A phenylalanine sits on a helix of the right origin-binding protein from Salmonella enterica, amid aromatic and aliphatic side chains bordered by charged ones. A helical minibinder of 67 residues is modelled against this patch.

Target sequence: MINIFIWIDKHIEQKITVADIVKISGYSKRHLHNIFVQHSGKAVAEYIRLKKLQRASFFLKLTNLSVIEISERFNFDSPQTFSQVFKKYYAMTPMDYRKSTQWGKNIFFKDPSKKITSFMIL

Starting binder: QEQEEQEELAELALELYEKFPGEPGEKVFEAIMRAIKKQKRKRNKRKRKKALQLLLRLLKLLRKRKQ

Predicted starting complex, target first:
Amino acid sequence: MINIFIWIDKHIEQKITVADIVKISGYSKRHLHNIFVQHSGKAVAEYIRLKKLQRASFFLKLTNLSVIEISERFNFDSPQTFSQVFKKYYAMTPMDYRKSTQWGKNIFFKDPSKKITSFMIL
Amino acid sequence: QEQEEQEELAELALELYEKFPGEPGEKVFEAIMRAIKKQKRKRNKRKRKKALQLLLRLLKLLRKRKQ
């Protein structure tokens, strides 16, 4: 009926809950979990968080927006929360990432297929 | 004004990165980063603005092409 992943992309700058996805899709939480794990290897909430982080990483490299402005744009509870989550997945703070030469290649995906990842490898 | 163009650039770069998965997308992103670095090094403000606008135009053309 609706493409859940397209809907997430269109609404990524807004707060998205699992309940929102249940409502628009009509799927149970259990079914959504299976769909997202099969698609990405991630639970629904983690998938959304990673999509927000990926977009944030492009804004860090390509704009002069502050870390605070980027955190607010993607609806993190605070700049501190954004920085902690960003560091968890990118292994450095948002400011360090902005200053670094690393981009999309430094993080391994779980899948060892032909495509290494959209994260950085150095 | 320049901030708005940078935000448009970020959105377009992400769109292209996702459109060309794998190594081609990584090469596109690297080319964009290289162009941005060169654009920011220009000392003349008008030349920096023109370079950014040219980059946006080229990326929009690339978005239209599927090759």

That phenylalanine is the target's Phe58. The binder's first helix lies along it and target Phe59, Leu62 and Leu65, while its second helix reaches target Trp103. Every structure and binding change here is computed by a prediction model, not measured. Each mutant is built on the best design so far, and swaps are always in the binder.

## Glu30Asn and Lys40Arg

In the second helix, Glu30 rests on target Trp103, and Lys40 grazes target Lys61 and Asn64. The predicted effect of swapping both is an improvement, so both are kept. Asn30 stays on Trp103, while Arg40 hydrogen-bonds to the Lys61 backbone. Arginine's broad donor group may explain the gain, though neither swap is tested alone.

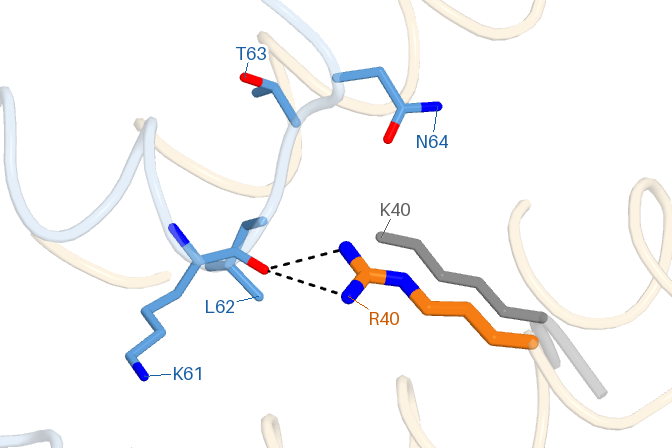
Lys40Arg near target Lys61 to Asn64, with the old side chain gray, the new one orange and target residues blue. Dashes in these pictures mark polar contacts in a single prediction; a bond that most other predictions lack is treated as absent in the text.

## Glu7Gln, Ala13Tyr, Glu18Gln and Ile32Asn

Glu7 and Glu18 form salt bridges with target Arg73 and Lys51; Ala13 touches target Phe58, and Ile32 target Leu62. Versus the best design so far, this mutant is predicted to bind far worse. No reliable pose emerges, so lost charges, added bulk and added polarity all remain suspects.

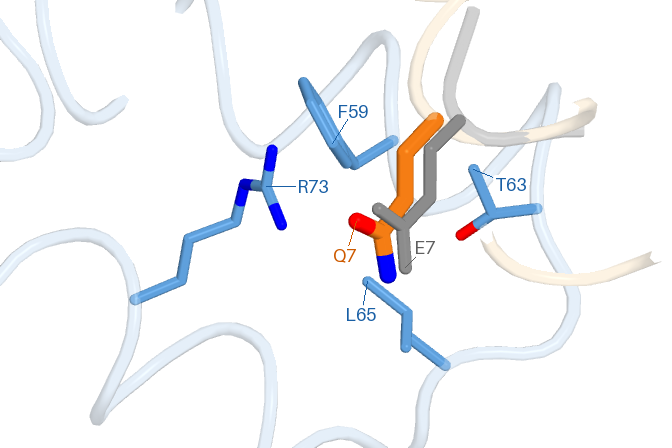
Glu7Gln with target Phe59, Leu65 and Arg73.

## Gln6Thr, Glu7Tyr, Ile32Met and Met33Val

Gln6 hydrogen-bonds to the target's Asn64 backbone, Glu7 pairs with its Arg73, and Ile32 and Met33 meet its Leu62. This is probably a much worse binder, and the model cannot place it confidently. Removing Glu7's charge is again a possible cause, but is not isolated.

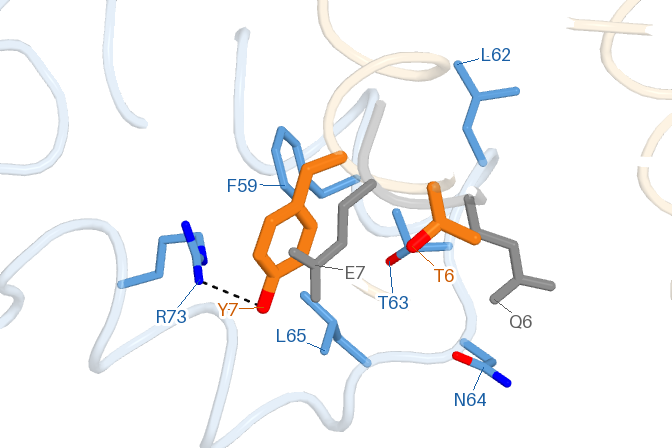
Glu7Tyr and Gln6Thr with target Phe59, Thr63, Asn64 and Arg73.

## Leu14Ile

Leu14, in the first helix, lies against target Gln54, Arg55 and Phe58. The model suggests that this swap leaves affinity higher than before, and it is carried forward. Ile14 trades Gln54 for Phe59, and binder Glu18 gains a salt bridge to target Arg55. Branching nearer the backbone seems to suit the adjacent aromatic rings, despite small contact losses elsewhere.

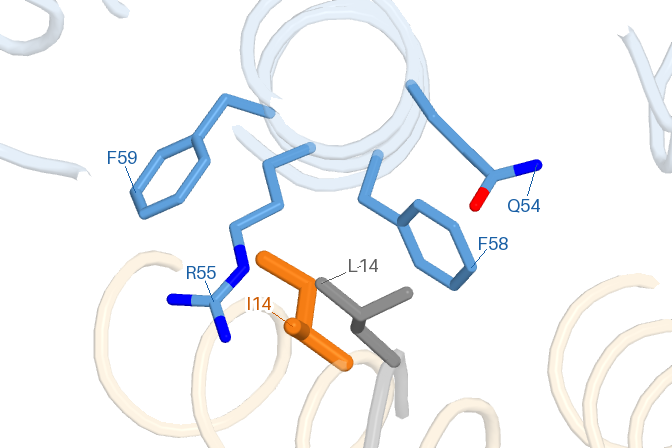
Leu14Ile with target Gln54, Arg55, Phe58 and Phe59.

## Ala13Ile

Ala13 sets its methyl group against target Phe58. The takeaway for this swap is that predicted binding deteriorates. Ile13 also reaches target Leu62, but the binder shifts: its Leu9 and Ile32 leave Leu62, and its Asn30 loses a hydrogen bond to target Trp103. A stiff, branched side chain may displace its neighbors here.

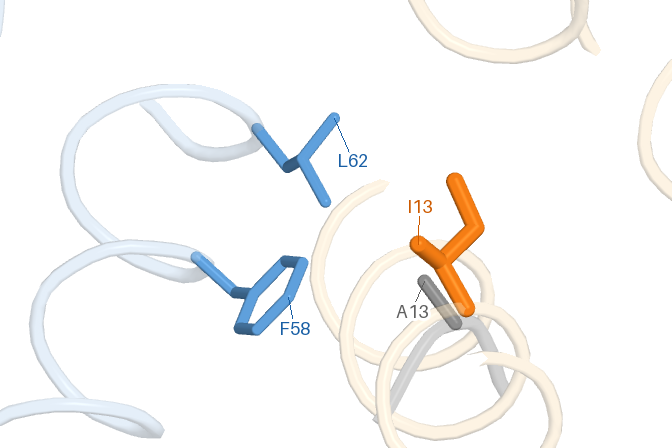
Ala13Ile with target Phe58 and Leu62.

## Leu9Gln

Leu9, in the first helix, leans on target Leu62. The computed effect on binding is a large reduction. Gln9 scarcely reaches Leu62, and binder Ile32 loses it too. A polar amide is probably a poor partner for this hydrophobic spot.

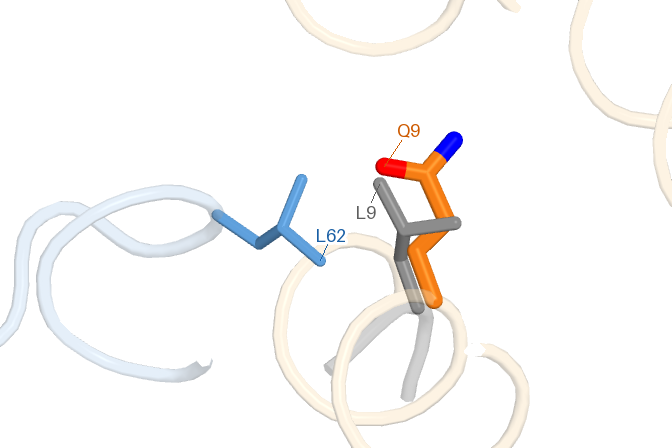
Leu9Gln with target Leu62.

## Ile14Phe, Tyr17Leu, Gly22Ala and Met33Trp

Ile14 and Tyr17 share target Phe58, Gly22 sits in a loop without a steady partner, and Met33 spans target Lys61, Leu62 and Trp103. This mutant is expected to bind far worse than the best design so far. The pose moves, Phe14 misses target Phe59, and Trp33 misses Leu62. The larger rings may fit badly, but blame cannot be assigned.

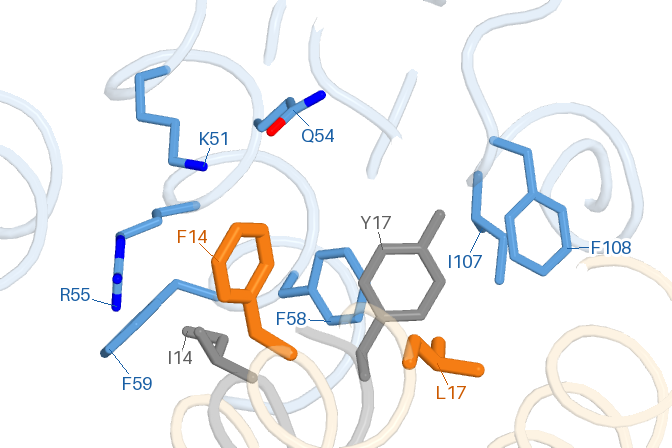
Ile14Phe and Tyr17Leu with target Gln54, Arg55, Phe58 and Phe59.

## Phe29Tyr

Phe29, in the second helix, nestles against target Phe58, Trp103 and Gly104. With tyrosine there, the design is probably a far worse binder. The binder moves, and Tyr29 holds no lasting target contact. The pocket apparently lacks room, or a polar partner, for the added hydroxyl.

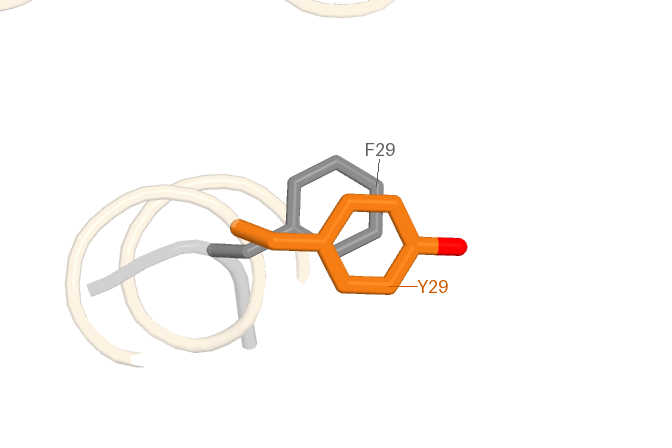
Phe29Tyr, with the old binder laid onto the new pose and no target residue close enough to draw.

## Gln3Trp, Ile14Gln, Glu18Arg and Glu23Phe

Gln3 touches target Leu65, Ile14 covers target Phe58 and Phe59, Glu18 pairs with target Lys51 and Arg55, and loop residue Glu23 has no regular partner. The model suggests much lower affinity and finds no trustworthy pose. Plausibly, Gln14 weakens hydrophobic packing while Arg18 faces like charges.

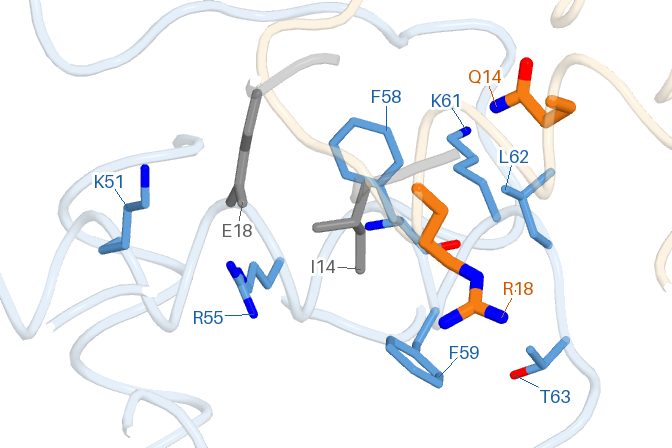
Ile14Gln and Glu18Arg, laid onto the earlier design's pose, with target Lys51, Arg55, Phe58 and Phe59.

## Gln6Phe and Tyr17Met

Gln6 touches target Thr63 and bonds to the Asn64 backbone; Tyr17 rests on target Phe58. Here, predicted binding deteriorates sharply. The new side chains still meet Thr63 and Phe58, but phenylalanine cannot make the hydrogen bond, and binder Leu9 and Ile32 slip off target Leu62. Either swap could be responsible.

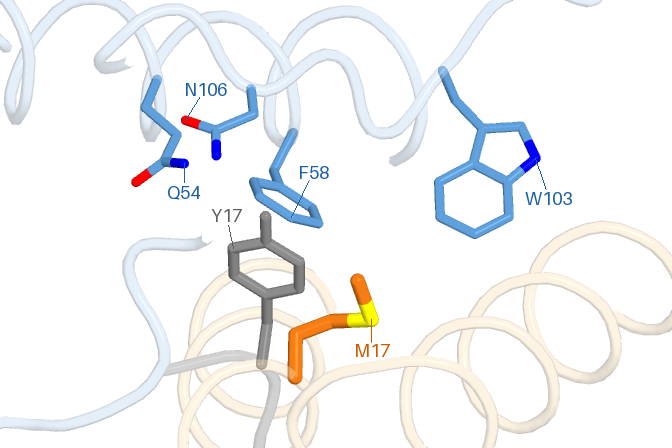
Tyr17Met with target Gln54, Phe58 and Trp103.

## Tyr17Asn

This swap tests Tyr17, with its contact to target Phe58, on its own. The predicted effect on binding is a reduction. Asn17 still touches Phe58, though the pose shifts. The contacts alone do not explain the loss; tyrosine's ring may simply cover Phe58 better.

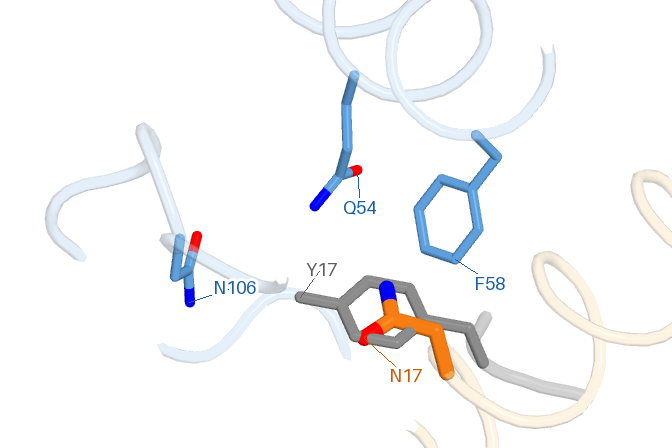
Tyr17Asn with target Gln54, Phe58 and Asn106.

## Glu11His and Ile14Leu

Glu11 pairs with target Arg73, and Ile14 meets target Arg55, Phe58 and Phe59. Versus the best design so far, this mutant is modelled to bind worse. His11 gives up the salt bridge, instead hydrogen-bonding to target Glu13 and touching Phe59. Leu14 loses Phe59, and binder Glu18 loses Arg55. Undoing the earlier isoleucine gain could account for the drop, leaving histidine's effect unclear.

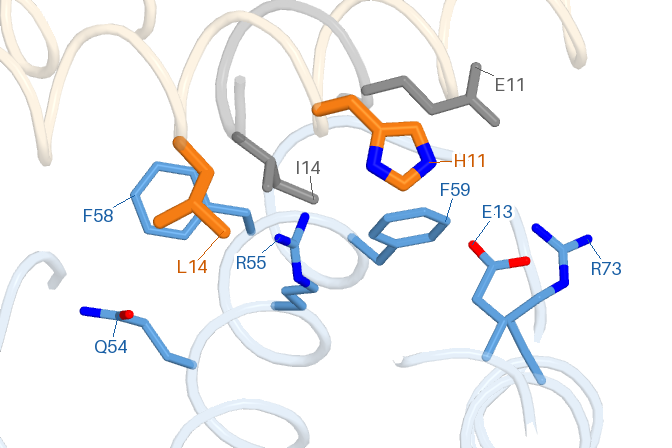
Ile14Leu and Glu11His with target Glu13, Arg55, Phe58, Phe59 and Arg73.

## Gln3Tyr, Gln6Asp, Ala13Val and Ile36Met

These residues touch target Leu65, Thr63, Phe58 and Leu62, respectively. The mutant is probably a much weaker binder. In a shifted pose, Tyr3 moves to target Asn64, Asp6 lacks glutamine's backbone hydrogen bond, and Val13 and Met36 meet Leu62. Valine branches like isoleucine and may disturb position 13 similarly, though other swaps could contribute.

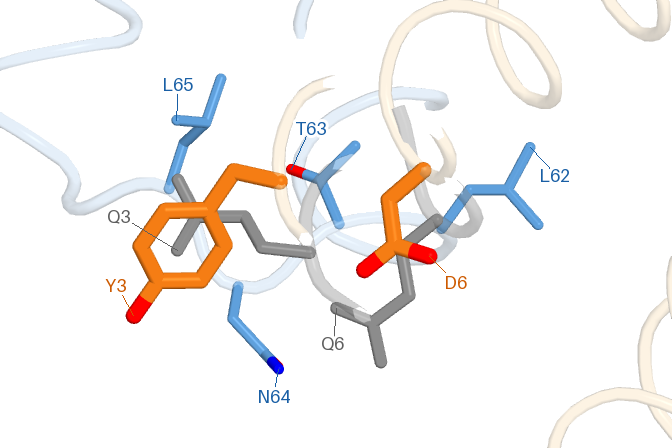
Gln6Asp and Gln3Tyr with target Thr63, Asn64 and Leu65.

## Gln3Arg, Ala13Met, Lys37Ile and Lys60Arg

Gln3 touches target Leu65 and Ala13 target Phe58; Lys37 and the third helix's Lys60 have no steady target partners. The model suggests higher affinity than before, and all these swaps are kept. As the pose adjusts, Arg3 adds a salt bridge to target Glu69, Met13 spans Phe58 and Leu62, and Ile37 meets target Lys61 and Trp103. Arg60 stays out of contact. Flexible methionine may fit where branched residues struggled, but no swap earns the credit alone.

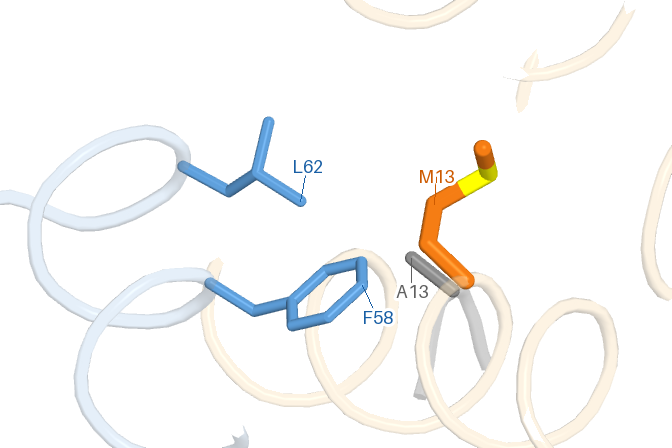
Ala13Met with target Phe58 and Leu62.

## Glu7Ile, Glu18Asp, Arg40Glu and Arg41Gln

Glu7 and Glu18 make their salt bridges, Arg40 now bonds to target Lys61, Leu62 and Asn64, and Arg41 to the target's Lys99 backbone. The takeaway is that predicted binding weakens. Ile7 keeps its packing but loses target Arg73, the shorter Asp18 loses target Lys51, and Glu40 disengages. Gln41 still bonds to the target backbone. The lost polar links probably add up.

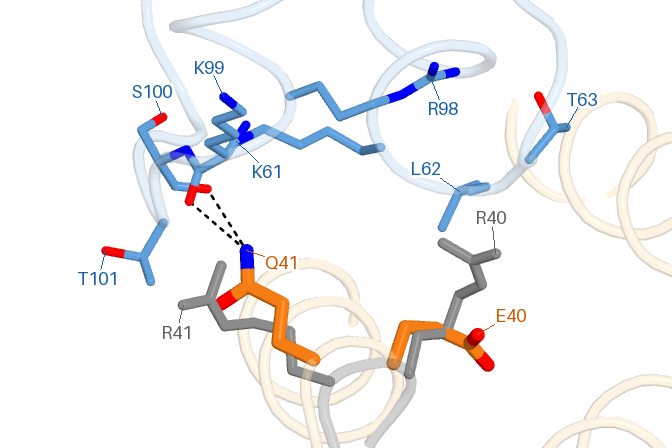
Arg41Gln and Arg40Glu with target Lys61, Leu62, Lys99 and Ser100.

## Gln6Glu, Tyr17Trp, Glu26Gln and Arg40Glu

Gln6 bonds to target Asn64, Tyr17 lies on target Gln54 and Phe58, Glu26 brushes target Lys114, and Arg40 grips the target backbone. The computed effect is a large reduction in binding. Glu6 and Trp17 retain their partners, but Gln26 and Glu40 have none, and binder Phe29 leaves Phe58 as the pose shifts. Glutamate cannot donate arginine's hydrogen bonds, which likely contributes.

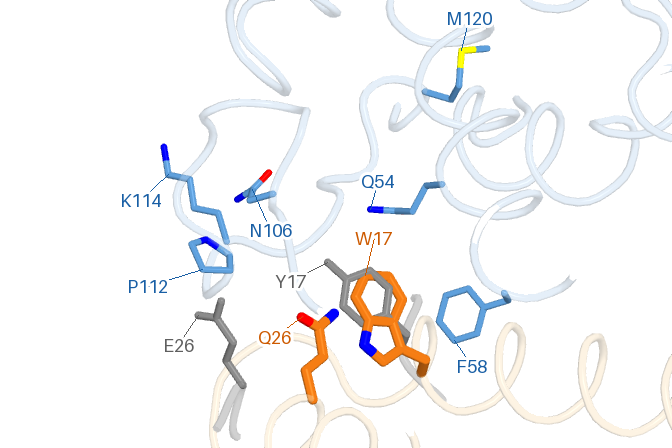
Tyr17Trp and Glu26Gln with target Gln54, Phe58 and Lys114.

## What this target wants

The best design overall carries Gln3Arg, Ala13Met, Leu14Ile, Glu30Asn, Lys37Ile, Lys40Arg and Lys60Arg. It is predicted to bind far better than the start, with a confidently modelled interface.

Final binder: QEREEQEELAELMIELYEKFPGEPGEKVFNAIMRAIIKQRRKRNKRKRKKALQLLLRLLRLLRKRKQ

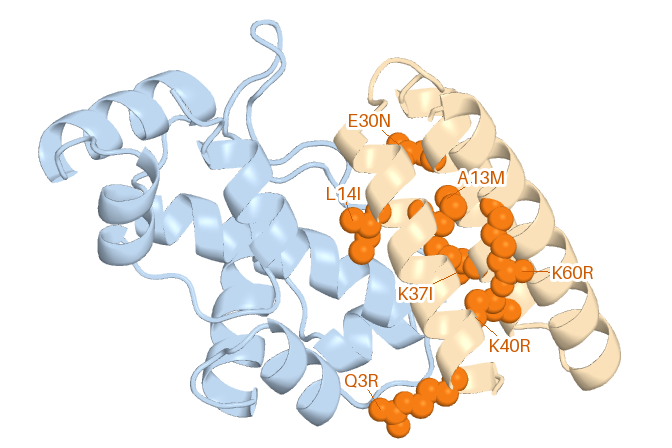
The final complex, with the target pale blue, the binder pale orange and changed side chains as orange spheres.

The predictions favor close hydrophobic cover over target Phe58, Phe59 and Leu62. Single swaps support the binder's Leu9, Ile14, Tyr17 and Phe29, while Ala10, Met13 and Met33 complete this core. Binder Asn30 and Ile37 flank target Trp103.

Around the core, they favor complementary polar groups, on evidence mostly from combined swaps. Binder glutamates 7 and 11 face target Arg73, Glu18 faces target Lys51 and Arg55, and Arg3 faces target Glu69. Binder Gln6 and Arg40 hydrogen-bond to the target backbone.

They disfavor polar replacements at binder positions 9 and 17, a hydroxyl on Phe29, branching near the backbone at 13 and, less certainly, removing Glu7's charge or reversing those of Glu18 and Arg40.